The target is the chi subunit of DNA polymerase III from Gammaproteobacteria: MAQINFYSLTQGDAESRLEVACRLAEKAFGLGHKIFIQVNDEQQRRQLDELLWLFKANSFIPHAIGNSGSELVEIDIKPSAVHQDVLINLSSGSCEQFQHYSRINEIVGPDKDSLDNGRRNYRFYKAQGFKPDTHKV

The starting binder is a nanobody: QVQLVESGGGLVQAGDSLRLSCAASGRISRIANMGWFRQAPGKERERVASISWSGAYTDYADSVKGRFTISRDNAKRTLYLQMNTLKPEDTAVYYCAAAENFSHIYWGQGTQVTVSS

A model of the two together, with the target as the first chain:
Amino acid sequence: MAQINFYSLTQGDAESRLEVACRLAEKAFGLGHKIFIQVNDEQQRRQLDELLWLFKANSFIPHAIGNSGSELVEIDIKPSAVHQDVLINLSSGSCEQFQHYSRINEIVGPDKDSLDNGRRNYRFYKAQGFKPDTHKV
Amino acid sequence: QVQLVESGGGLVQAGDSLRLSCAASGRISRIANMGWFRQAPGKERERVASISWSGAYTDYADSVKGRFTISRDNAKRTLYLQMNTLKPEDTAVYYCAAAENFSHIYWGQGTQVTVSS
């Protein structure tokens, strides 16, 4: 049902993961999708919140902190409480609520712990019957 | 590198106006949006307003809508925040921020705004 994508970074740092998240959010937002971005902790949530207001040259992405579906783009540590179109997963866990989304984008790497978490999440989706696509970024 | 320097803060009374400025220097050719953020004592930093590179798009926190106006002069490399009808709740250190592309936010040192009742 959902389309599963893994975006694998081969180099860079933690900011590189946020950059990929912003690019994916920009694309999906431009198509009119409802987007949930799941993060690991409050520091990452704040960093992404601030970046989403600033990164886009001729516009910006309106968004909210939360998981209730009040805006087209939302960021939270906790999983979404409602149905949305796109998940962008910066967190270390797989999406157990995969039926809430039409598209799941896993951002993994470049560090070993993130890559290991990504491999674990890949196996999780395979076990559920999905055929994830992988993209090097 | 990009360097941002705020000015224009101070002590004012409720109902007064202040205008903040932020001078940008360095490698600013790829700066996209800019914004004003503020941090009150004991609170997390919050967005006040943002403005696109062209100036065509602006957005404001609900708490300041109708009272604050963000603007920019790209020829002078300067960002402005006009703050009208100031309230004690607006007391904070105000920061200018800019992002280069998708990954890094540059911050100014901040300027203190104190609104007494």

The site is mostly helical. One stretch of the target carries acidic D13, E15, E19 and E26; another, from D49 to F60, includes hydrophobic W53, L54 and F55. Numbering runs sequentially along each chain, with no antibody scheme. All structures and binding effects here are computed, and however plausible, none has been measured.

Each mutant is compared with the parent sequence, the best design so far. The starting nanobody has no reliable pose, so its contacts are unknown.

What happens with Y57->V in the binder's CDR2, plus F102->Y and H104->R in CDR3?

Prediction: The combination is computed to be about neutral. Its placement remains uncertain, and the parent stays.

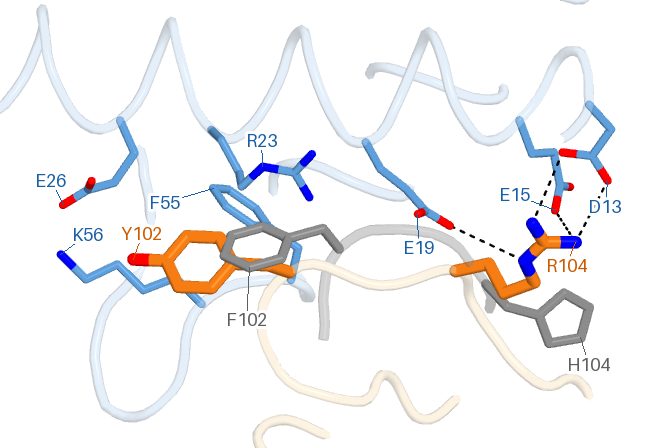
F102->Y and H104->R with target D13, E15, E19 and E26; old side chains are gray, new ones orange and target residues blue. Throughout, dashed lines are the polar contacts of just the one model drawn; the text follows the consensus of the predictions, so the two can differ.

Suppose F102->Y and H104->R come with N33->Y, an aromatic ring in CDR1?

Prediction: This mutant is computed to be unfavorable. With no trustworthy pose, contacts cannot say why.

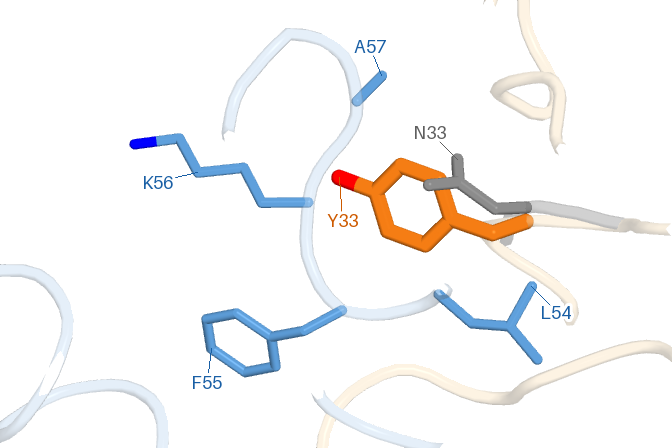
N33->Y with target L54, F55 and K56, the old binder overlaid on the new pose.

What about S50->D and T58->Y in CDR2, with N101->L in CDR3?

Prediction: The computed effect is unfavorable, and no clear binding mode emerges.

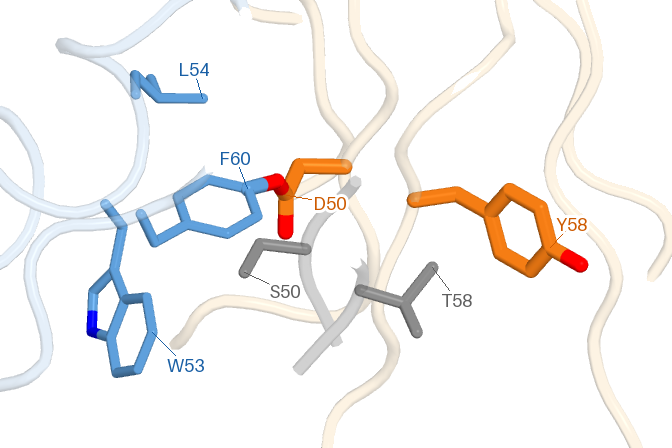
S50->D and T58->Y with target W53, L54 and F60.

How do three conservative mutations fare, N33->Q in CDR1 with S50->T and S54->A in CDR2?

Prediction: They too are computed to be unfavorable, with no dependable contacts to interpret.

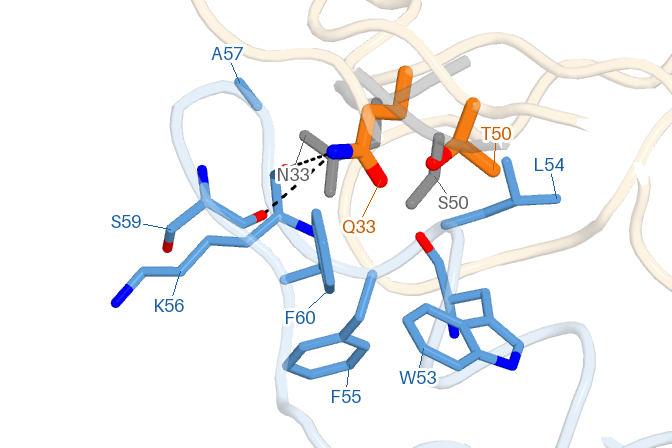
N33->Q and S50->T with target W53, L54, F55 and F60.

What if each CDR changes once, through N33->V, Y57->V and S103->R?

Prediction: The set is computed to be favorable and becomes the parent sequence. A credible pose appears: binder V33 rests against target L54 and F55, and binder V57 against target A57. Binder R103 forms salt bridges with target D13 and E19 and a hydrogen bond with S16. Matching valines to a hydrophobic patch and arginine to an acidic one probably helps, though the credit cannot be divided.

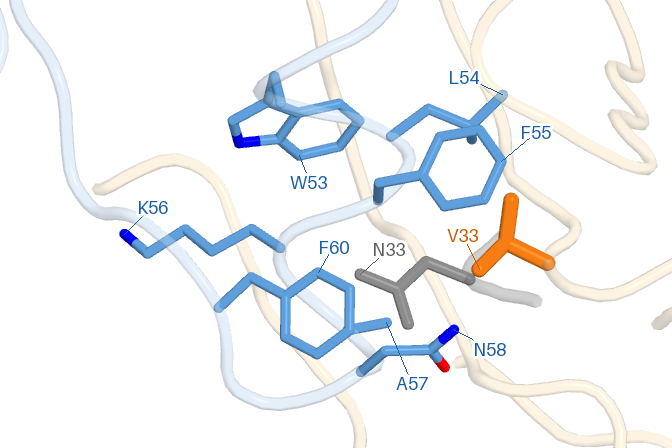
N33->V with target L54, F55 and A57.

Binder S50 lies against target W53 and L54, S52 grazes target A57, and N101 brushes target E19, L51 and F55. What follows from S50->D, S52->R and N101->F?

Prediction: The result is computed to be strongly unfavorable, and the pose becomes unreliable. Burying a carboxylate against hydrophobic side chains may be costly, and the two larger residues may crowd the interface.

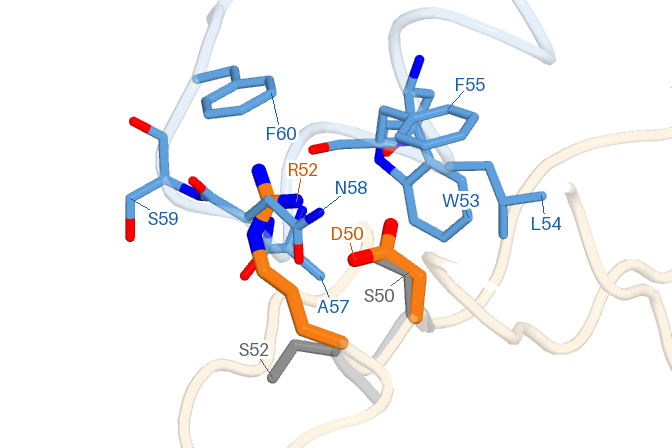
S50->D and S52->R, overlaid on the parent's pose, with target W53, L54 and A57.

Binder V33 and S50 share the target's W53 to F55 patch, while binder D59 pairs with target K56. What do V33->I, S50->W and D59->F do?

Prediction: Together they are computed to be very unfavorable, leaving no convincing pose. A salt bridge is removed, and the added bulk may not fit where small residues already reach the target.

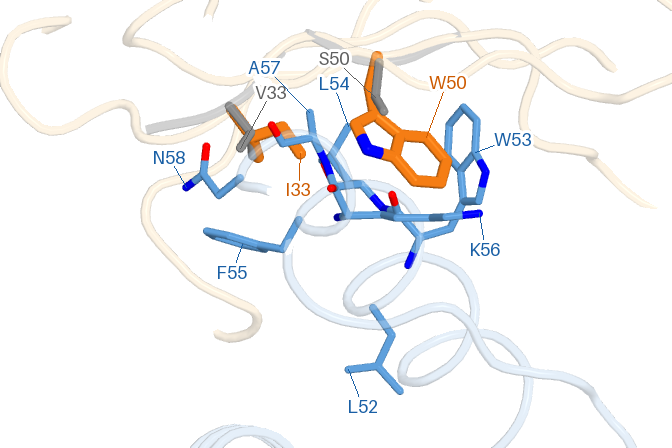
V33->I and S50->W, overlaid on the parent's pose, with target W53, L54 and F55.

Binder R103 engages target D13, S16 and E19. What does R103->I do alone?

Prediction: This mutation is computed to be unfavorable, and the placement turns uncertain. Isoleucine offers neither charge nor side-chain hydrogen bonds, which suggests that arginine's polar contacts help anchor CDR3.

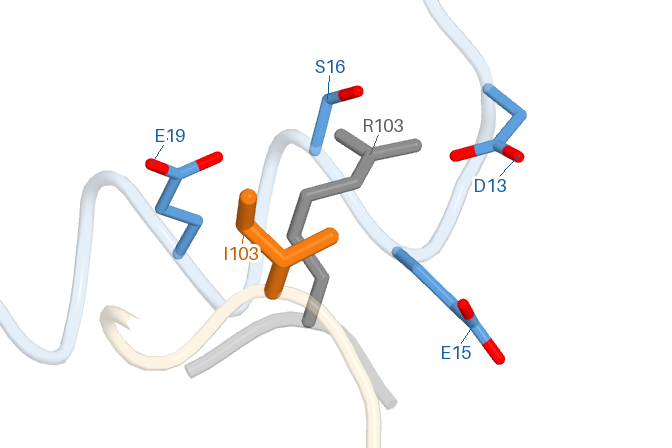
R103->I with target D13, E15, S16 and E19.

Binder N101 only skims target E19, L51 and F55. How does N101->D, nearly identical in shape, compare?

Prediction: Aspartate is computed to be unfavorable, with no reliable pose. Its negative charge probably repels target E19, so even a lightly touching position can matter.

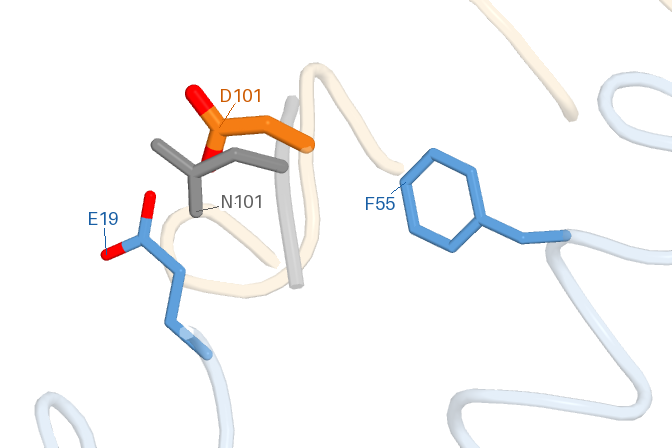
N101->D with target E19 and F55.

Binder W53, in CDR2, has no steady partner. In CDR3, E100 grazes target F55, and H104 grazes target E15 and L51. What comes of W53->S, E100->L and H104->R?

Prediction: This mutant is computed to be strongly favorable and is carried forward. Binder S53 hydrogen-bonds to target N58, through backbone as well as side chain, and R104 forms salt bridges with target D13 and E15. Binder L100 still only brushes target F55. Elsewhere, binder S52 settles against target A57 and V57 reaches target F60, while D59 loses its packing against target K56.

The new polar contacts and the removal of an acid near an acidic surface may all contribute. H104->R brought no gain in the earliest combinations, so any benefit probably depends on its surroundings.

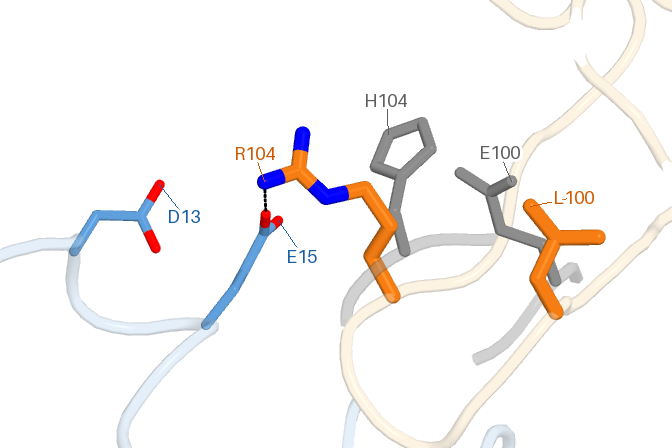
H104->R and E100->L with target D13 and E15.

Binder V33 now contacts target L54, F55 and N58, S50 meets target W53, and F102 lies against target E19, C22 and F55. What about V33->G, S50->T and F102->I?

Prediction: A large unfavorable effect is computed, and the pose is no longer dependable. Losing the valine side chain and the aromatic ring plausibly uncovers target F55, which both touched.

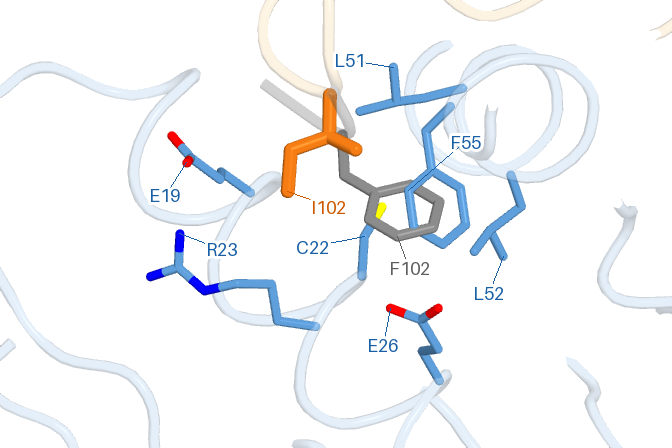
F102->I with target E19, C22 and F55.

Binder V33 and F102 flank target F55, and M34 in CDR1 just reaches target L54. How do V33->Q, M34->E and F102->G fare?

Prediction: They are computed to be highly unfavorable, with no clear pose. Hydrophobic packing is probably lost, and because position 34 usually points into the nanobody's core, glutamate may also disturb the fold.

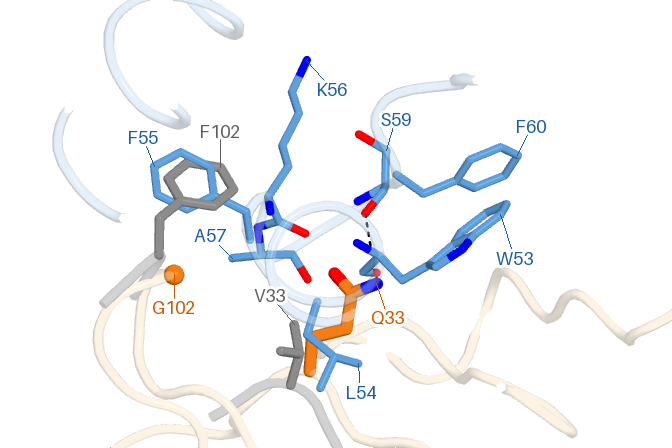
V33->Q and F102->G with target L54, F55 and A57.

Binder F102 touches target E19, C22 and F55. What does one added hydroxyl, F102->Y, do?

Prediction: Tyrosine is computed to be favorable and joins the parent sequence. It keeps those contacts, adds target R23 and E26, and hydrogen-bonds to E26. The ring apparently preserves the packing while the hydroxyl finds a polar partner. The same mutation appeared in early mutants that gained nothing, perhaps because the loop was not yet held in place.

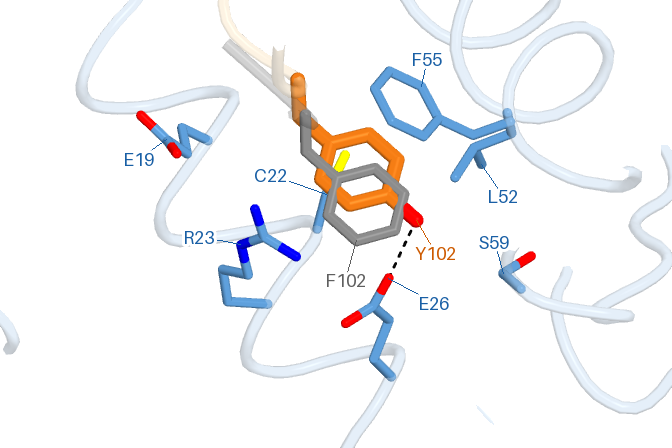
F102->Y with target E19, C22, R23, E26 and F55.

In the binder's CDR3, N101 rests on target E19, R103 contacts target D13, E15, S16 and E19, and I105 nestles against target E50, L51 and L54. What happens with N101->T, R103->G and I105->V?

Prediction: The computed change is sharply unfavorable, and no firm pose remains. Losing arginine is a likely cause, as with R103->I, though the other two mutations may contribute.

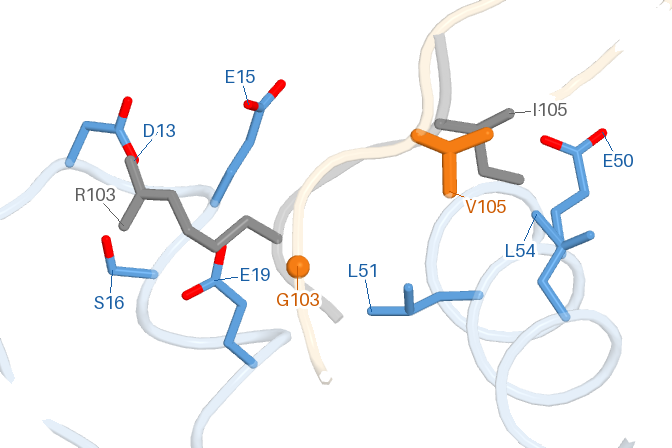
R103->G and I105->V with target D13, E19, L51 and L54.

Binder V33 sits on target L54, F55 and N58, S53 hydrogen-bonds to target N58, and R103 pairs with target D13. What results from V33->N, S53->G and R103->S?

Prediction: This mutant is computed to be markedly unfavorable. The pose shifts, and binder N33 hydrogen-bonds to the target backbone at K56, N58 and S59, but G53 and S103 make only glancing contacts. Binder F37 and S50 leave target W53, and binder E44 approaches the like-charged target E42. The new hydrogen bonds apparently cannot repay the lost packing and salt bridge.

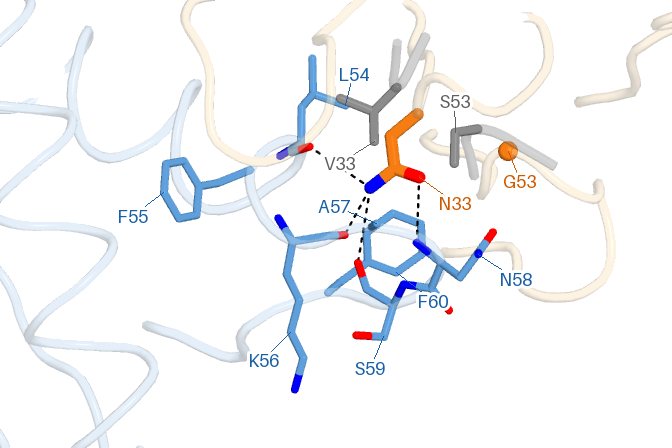
V33->N and S53->G with target L54, F55, K56 and N58.

The best design carries N33->V, W53->S, Y57->V, E100->L, F102->Y, S103->R and H104->R, and is computed to be far more favorable than the start, with a confidently modelled interface: QVQLVESGGGLVQAGDSLRLSCAASGRISRIAVMGWFRQAPGKERERVASISSSGAVTDYADSVKGRFTISRDNAKRTLYLQMNTLKPEDTAVYYCAAALNYRRIYWGQGTQVTVSS

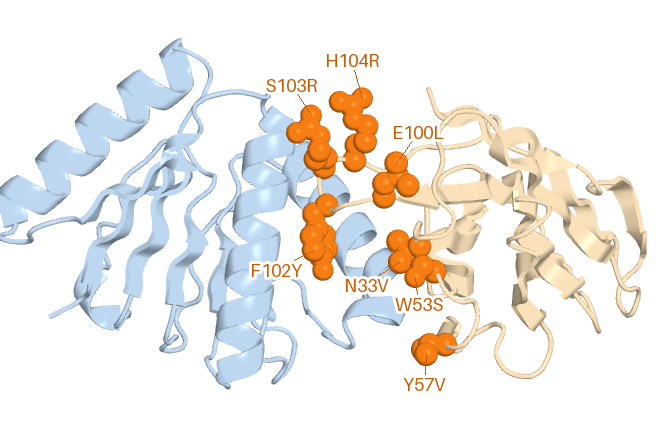
The final complex, with the target pale blue, the binder pale orange and side chains that differ from the start as orange spheres.

What, then, does this target want? At its acidic patch, the predictions favor arginine at binder 103 and 104, both reaching target D13, and tyrosine at 102, spanning target F55 and E26. Single mutations support R103 and Y102 most directly.

Around target W53 to F60, they favor compact side chains: V33 and V57 for packing, small S50 and S52, and S53 for hydrogen bonds to target N58. Binder A99 and I105 add hydrophobic contact. The binder's framework also takes part, with F37 and W107 packing and R45 and R47 pairing with target E50 and D49, while D59 in CDR2 pairs with target K56.

The predictions argue against an acid at binder 101 or the loss of arginine at 103. Less directly, since the mutations came in groups, they discourage bulk or charge at 50, removing the ring at 102, and glycine or polar residues at 33.